The target is an AraC family transcriptional regulator from Candidatus Methanomassiliicoccus intestinalis.

Target sequence: MKELTDDEKYNAIVNRNKKYDGVFWFCAKASECYCMPSCKARTPMRQNIRYFDTQVEAQAAGYRPCKRCRPDKFISNPDKKWY

Starting antibody Fv, numbered sequentially along each chain: VH: QVQLQQSGAELVKPGASVKLSCKASGYIFTNSLMYWVKQRPGQGLEWIGEIWPDDGEKNFNEKFKSKATLTVDKSSSTAYMQLSSLTSEDSAVYYCTRVSGSVYWGQGTLVTVSA VL: DIQMTQSPASLSVSVGETVTITCRASENINKNLAWYQQKQGKSPQLLVYAASKLADGVPSRFSGSGSGTQYSLKINSLQSEDFGSYYCQHKDVGTATFGGGTKLEIK

A model of the two together, with the target as the first chain:
């Protein structure tokens, strides 16, 4: 599996692309929260974004789950292969 | 895989300084917070401070603000901690730890301050 | 500064018993709490993050709980490999505090 580039991650955030929810997380440098790419909060300037590969990483750095996009309640919804 | 390789044990005299290193591999160094922990023999863990390698932003436990200096070398993916004005209270194992994919710890560096 | 009060300081238990270790924070830490295990002579290892989420590879006999100022780590059906010291840690942006630790010994 190929890792996402910084361009791909940034574009996912700008487009609020739900496809990337659960794939990576991010925060603004000045924030106390981490978000999923689909978060509807204001998109940070690109230079102020920090990326996380896992929620463990974000939490261990001290960030709280965003109350708007609730990454702490995110449940991966596998494709409906049985239908 | 993520690995943190710390520099070897140090035997130093009181009043001296020592610079410990923590070489990182298996991830993008500038995307991850690095922090340092002290553990005196037979005692618990103390958080010293942290550094973001991307822009060099640092935060310290107030107890260590004048004791420790944190730096990074992006080209070698290495974090450094310099401890100054060493006393016997500084004799400890020092860990680097980083957040990348999970929480990873170096193997620790023993510093012994002996007159 | 946030204080973390961990108890007990040490505990003697037998394999198969259930153990509970507690941490109290001096103020609400909003589940920004982790639990670490450290075996003799080794680096600490993450067990629980966000108060209740198990780190990858951690056996399900470990569980974390709590909110506000009160947090617990529970070990069901203790195994011989569970010996060592356990630390809670509050981590926030720009600061962190460890609890004083709990040494878990076989009776």
């Amino acid at each position: 599996m190929k890792e996402l580039t910084d361009d791909e991650k940034y574009n996912a955030i700008v487009n609020r692309n739900k496809k990337y929810d659960g794939v990576f997380w991010f925060c603004a440098k000045a924030s106390e929260c981490y978000c999923m790419p689909s978060c509807k909060a204001r998109t940070p300037m690109r230079q102020n974004i920090r990326y996380f590969d896992t929620q463990v990483e974000a939490q261990a750095a001290g960030y709280r789950p965003c109350k708007r996009c609730r990454p702490d309640k995110f449940i991966s919804n596998p494709d409906k292969k049985w239908y | 895989q993520v690995q943190l390789q710390q520099s070897g044990a140090e035997l130093v005299k009181p009043g001296a300084s020592v610079k410990l290193s923590c070489k990182a591999s298996g991830y993008i160094f500038t995307n991850s917070l690095m922090y340092w922990v002290k553990q005196r023999p037979g005692q618990g863990l103390e958080w010293i401070g942290e550094i973001w390698p991307d822009d060099g932003e640092k935060n310290f436990n107030e107890k260590f603000k004048s004791k420790a200096t944190l730096t990074v070398d992006k080209s070698s993916s290495t974090a450094y901690m310099q401890l100054s004005s060493l006393t016997s209270e500084d004799s400890a194992v020092y860990y680097c730890t980083r957040v990348s994919g999970s929480v990873y710890w170096g193997q620790g560096t023993l510093v012994t301050v002996s007159a | 500064d946030i204080q973390m009060t961990q108890s007990p300081a040490s505990l003697s238990v037998s394999v198969g018993e259930t153990v509970t270790i507690t941490c109290r924070a001096s103020e609400n830490i909003n589940k920004n709490l982790a639990w670490y295990q450290q075996k003799q002579g080794k680096s600490p290892q993450l067990l629980v993050y966000a108060a209740s989420k198990l780190a990858d590879g951690v056996p399900s006999r470990f569980s974390g709980s709590g909110s506000g100022t009160q947090y617990s780590l529970k070990i069901n059906s203790l195994q011989s490999e569970d010996f060592g010291s356990y630390y809670c840690q509050h981590k926030d942006v720009g600061t962190a505090t460890f609890g004083g630790g709990t040494k878990l010994e076989i009776k």

All structures and binding outcomes here are computed predictions, not assay results.

The first step was VH D55Y/S102Y. VH D55 had formed salt bridges with the target's K29 and R50, while VH S102 grazed its T54 and V56. One would expect this variant to bind far more weakly than the parent, the best design so far. It had no reliable pose. Losing an acid beside basic residues probably hurt, though either tyrosine's bulk could also have mattered.

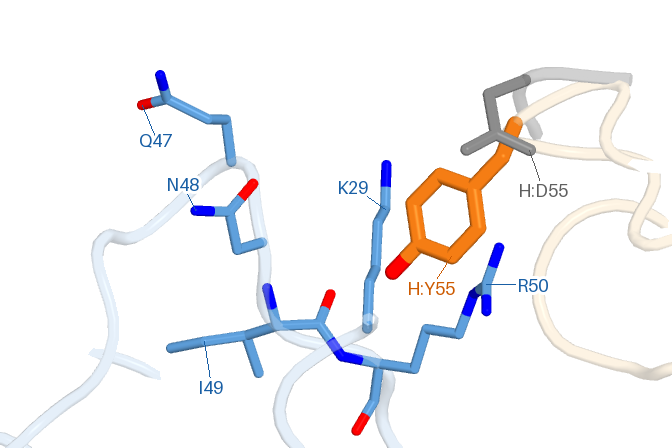
VH D55Y overlaid on the parent's pose near target K29 and R50, with the old side chain gray, the new one orange and target residues blue. Each close-up shows one of several predicted models, with close polar atoms joined by dashes; the text goes by what most predictions agree on, which may be fewer bonds.

Next came VL N32S/V93Q, at residues that rested against target R64 and Y63, respectively. The resulting complex was predicted to be much tighter, and this variant became the parent. VL S32 hydrogen-bonded to R64. VL Q93 kept the packing on Y63 while adding hydrogen bonds to it and to the target backbone at K29 and S31. Glutamine's long, polar side chain seemed to reach partners that valine could not, although the serine may share the credit.

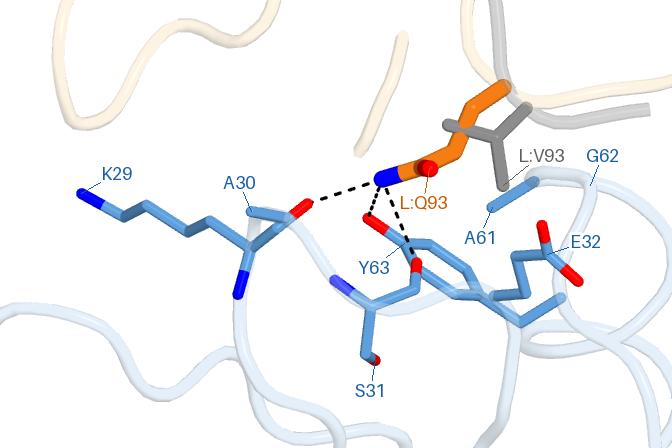
VL V93Q with target K29, S31 and Y63.

VH G101Y was then paired with VL N30Y. The glycine's backbone had hydrogen-bonded to target T54 and E57, and the asparagine lay against target R64. Predicted binding after these swaps: sharply reduced. VL Y30 still packed on R64, but VH Y101 traded the backbone bonds for packing on target T54 and V56. A bulky ring probably kept CDR-H3 from approaching as closely.

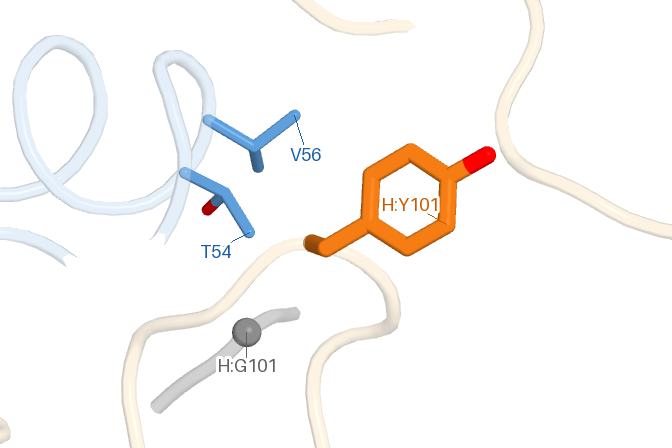
VH G101Y with target T54 and V56, the parent overlaid on the new pose.

VL D92K/Q93I changed neighbors in CDR-L3. D92 only skimmed target A61, G62 and R64, whereas Q93 held its new hydrogen bonds. One would expect much weaker binding from this variant than from the parent. K92 made little contact, and I93 packed on target G62 and Y63 without hydrogen bonding. Removing glutamine's polar tip was a likely cost.

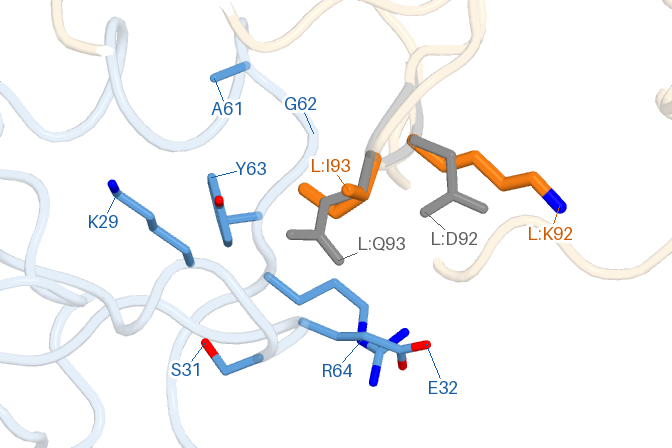
VL D92K/Q93I with target K29, S31, G62, Y63 and R64.

In VL Y49L/A50V, the framework tyrosine had covered target V56 and Q59, and the alanine had also touched Q59. This complex was modelled as far weaker than the parent's, with no dependable pose. Leucine may have been a poor substitute for the broad ring, or valine too bulky for the space.

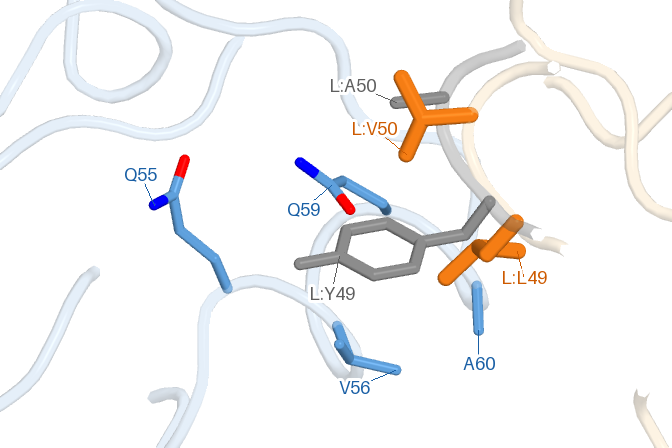
VL Y49L/A50V with target V56 and Q59.

The following step was VL N30Y/A55M. N30 sat against target R64, and A55 had no lasting contact. Computed binding after the change: improved, making this the parent. Y30 stayed on R64 and M55 reached target V56, although VL Q93 lost its hydrogen bond to target Y63. Methionine plausibly added useful hydrophobic contact. The tyrosine's presence here also pointed to VH G101Y as the trouble in their earlier pairing.

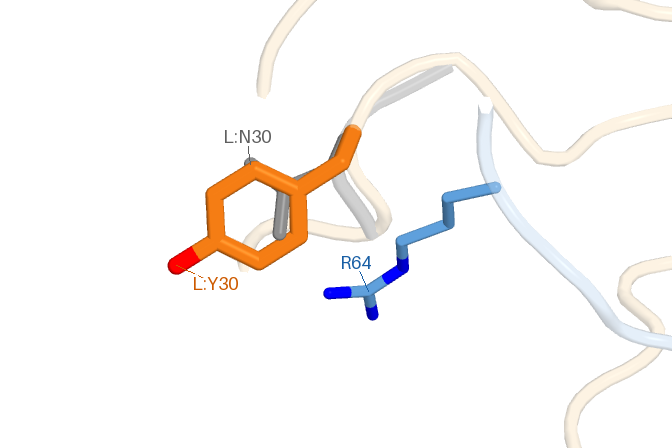
VL N30Y with target R64.

VH V99A came with VL I29T. The valine had packed on target E57 and A60, and the isoleucine brushed target R64. One would expect this variant to bind much less tightly than the parent. VH A99 kept only E57, and VL T29 had no stable contact. VL D92 gained a salt bridge to R64, apparently too little to offset the trimming of hydrophobic side chains.

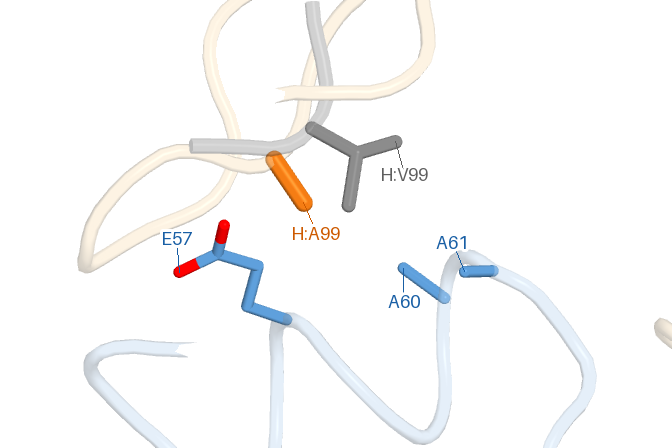
VH V99A with target E57, A60 and A61.

VH L33Y/V99N altered the leucine lying on target A61 and the valine on target E57 and A60. The complex was predicted to be far weaker, and no trustworthy pose emerged. The alanines offer a small, nonpolar surface that may suit neither a large ring nor a polar amide.

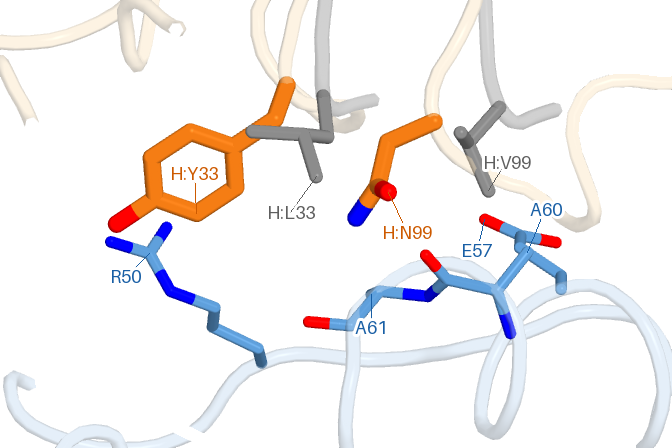
VH L33Y/V99N overlaid on the parent's pose, with target E57, A60 and A61.

Then came VL Y30R/D92K. Y30 leaned on target R64, while D92 hardly touched target A61, G62 and R64. Predicted binding after these swaps: improved, and both were carried forward. R30 formed a salt bridge with target E32 and still packed on R64 despite their like charges. K92 remained peripheral, so the salt bridge was the more visible explanation. Lysine's acceptance here also cast suspicion on VL Q93I in the earlier pair.

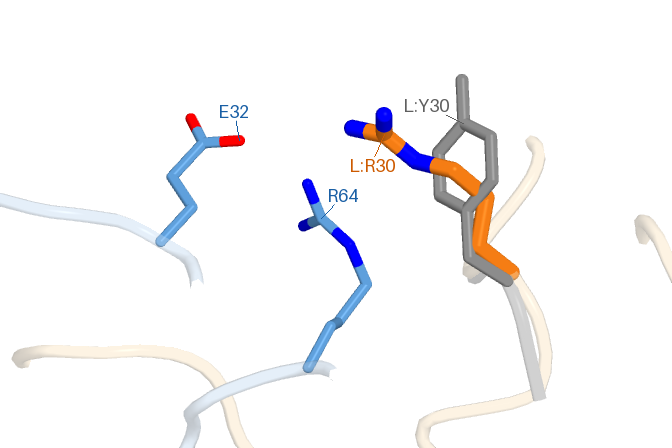
VL Y30R with target E32 and R64.

VL K92V/Q93N replaced that lysine, which skimmed target A61 and G62, and the glutamine, which packed on target Y63 and shared a backbone hydrogen bond with G62. One would expect far weaker binding than the parent's. Yet N93 kept those contacts and added hydrogen bonds to Y63 and the target's K29 backbone, while V92 made only glancing contact. VL K91 lost its packing on G62, but the contacts did not explain so large a drop.

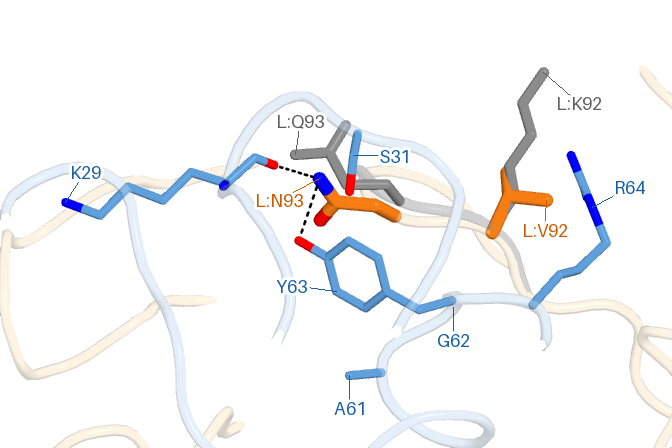
VL K92V/Q93N with target K29, G62, Y63 and R64.

VH S32H was combined with VL K92N. The serine had hydrogen-bonded to target E57, and the lysine was at the fringe of the interface. This complex was computed to be weaker than the parent's. VL N92 stayed at the fringe, while VH H32 kept the bond and added packing on E57. However, VH V99 and G101 both lost their contacts with that glutamate, suggesting that the larger histidine crowded CDR-H3.

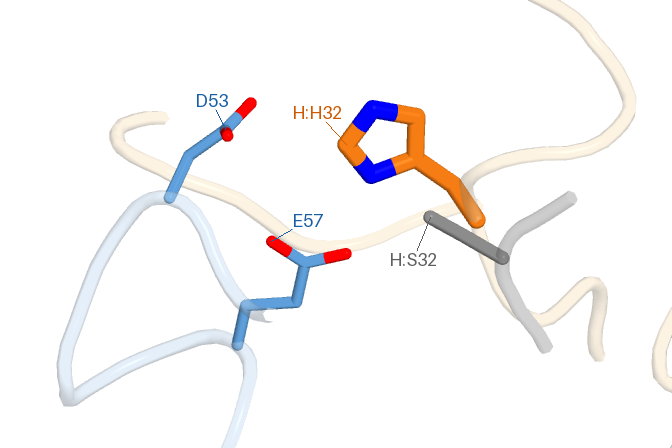
VH S32H with target D53 and E57.

VH L33R/G101S revisited the leucine on target A61 and the glycine bonded to target T54 and E57. Modelled binding afterward: greatly reduced. R33 still packed on A61 and hydrogen-bonded to the target's A60 backbone, but S101 lost the glycine's bonds, and CDR-L3 lost contacts with target G62. Even a small side chain at 101 may have been too much, though the arginine could also have shifted the fit.

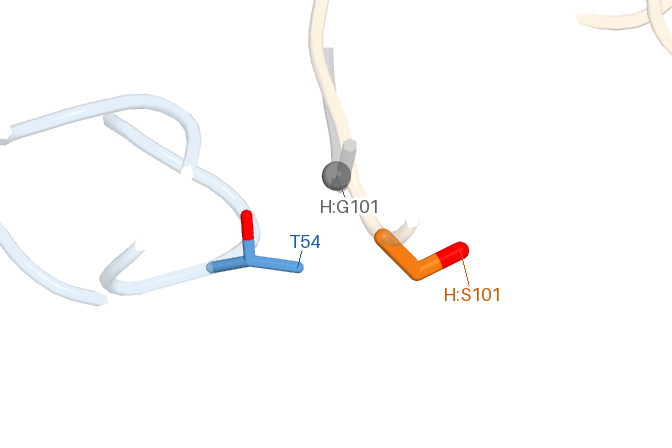
VH G101S with target T54, the parent overlaid on the new pose.

VH S100G/V103G changed residues that only brushed target E57 and A60, respectively. One would expect this variant to bind far more weakly than the parent. Neither glycine made much contact. VH R98 gained a salt bridge to target E57, but VH V99 lost its packing there and VH G101 lost its backbone bonds. The original side chains probably helped hold the loop in shape.

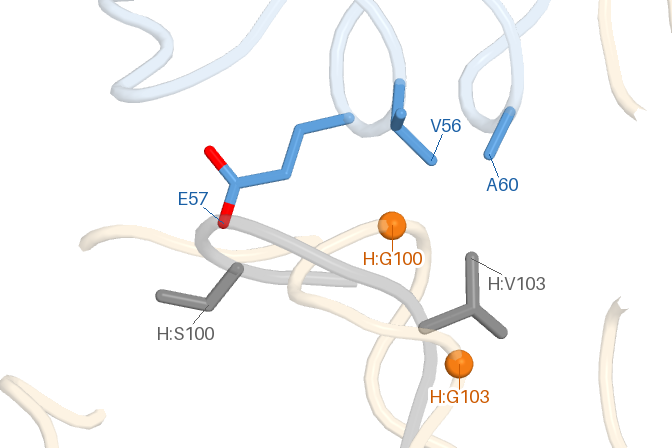
VH S100G/V103G with target V56, E57 and A60, the parent overlaid on the new pose.

In VH D54V/S102T, the aspartate had formed a salt bridge with target R50, and the serine grazed target T54 and V56. The complex was predicted to be about as tight as the parent's, and the parent was retained. V54 had no persistent contact, and T102 just brushed V56. The lost bridge may have been dispensable because VH D55 and E57 still engaged R50.

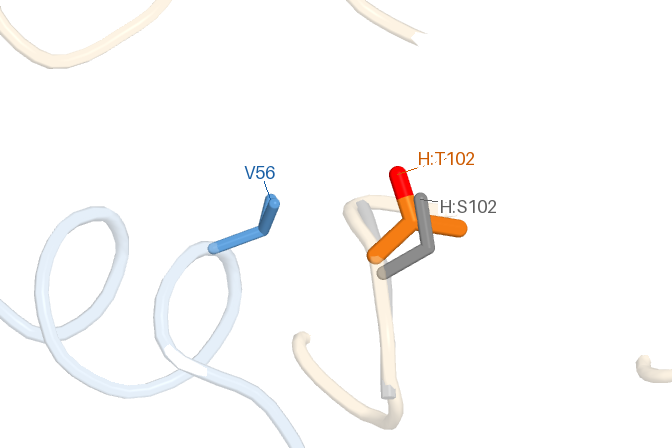
VH S102T with target V56.

VH G101Y returned alongside VL R30G. The glycine had bonded to target T54 and E57, while the arginine bridged to target E32 and packed on target R64. Predicted binding after the pair: much reduced. VH Y101 lay against target D53 and T54 without the backbone bonds, and VL G30 scarcely reached R64. Either loss could have been responsible.

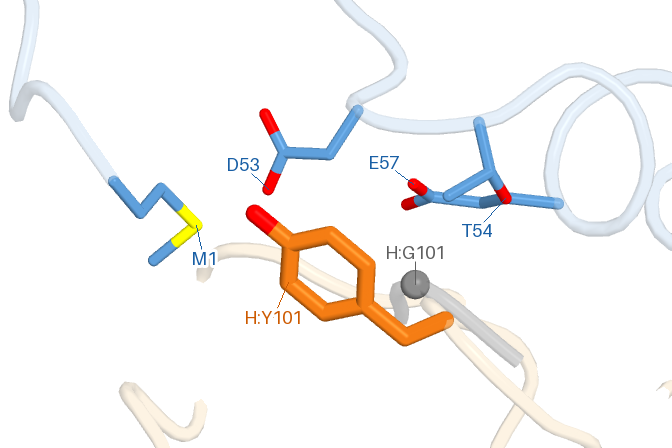
VH G101Y with target D53, T54 and E57.

The best design overall came from the VL Y30R/D92K step. It differed from the start by VL N30R/N32S/A55M/D92K/V93Q, had a confidently modelled interface, and was predicted to bind far more tightly.

Its sequence: VH: QVQLQQSGAELVKPGASVKLSCKASGYIFTNSLMYWVKQRPGQGLEWIGEIWPDDGEKNFNEKFKSKATLTVDKSSSTAYMQLSSLTSEDSAVYYCTRVSGSVYWGQGTLVTVSA VL: DIQMTQSPASLSVSVGETVTITCRASENIRKSLAWYQQKQGKSPQLLVYAASKLMDGVPSRFSGSGSGTQYSLKINSLQSEDFGSYYCQHKKQGTATFGGGTKLEIK

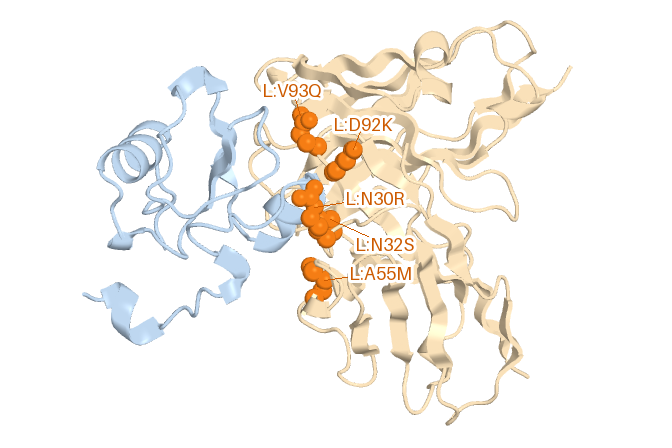
The whole final complex, with the target pale blue, the binder pale orange and side chains that differ from the start as orange spheres.

Since every swap came in a pair, the lessons for single positions are inferences. The predictions favor a close fit to the target helix running from Q55 to A61: glycine at VH 101 for backbone bonds to target T54 and E57, a small hydrogen-bonding serine at VH 32, and medium-sized hydrophobic residues at VH 33 and 99 against the target's alanines. VL Y49 and M55 cover target V56. The basic patch at target K29 and R50 appears to want acids at VH 55 and 57, with VH W52 packing alongside, while VH D54 seems less important.

At the target's G62 to R64 loop, the predictions favor keeping VL K91 and a glutamine at VL 93, with an arginine at VL 30 that can reach target E32. They argue against adding a side chain at VH 101, stripping CDR-H3 of its supporting residues, or adding contacts at the expense of that loop's backbone bonds.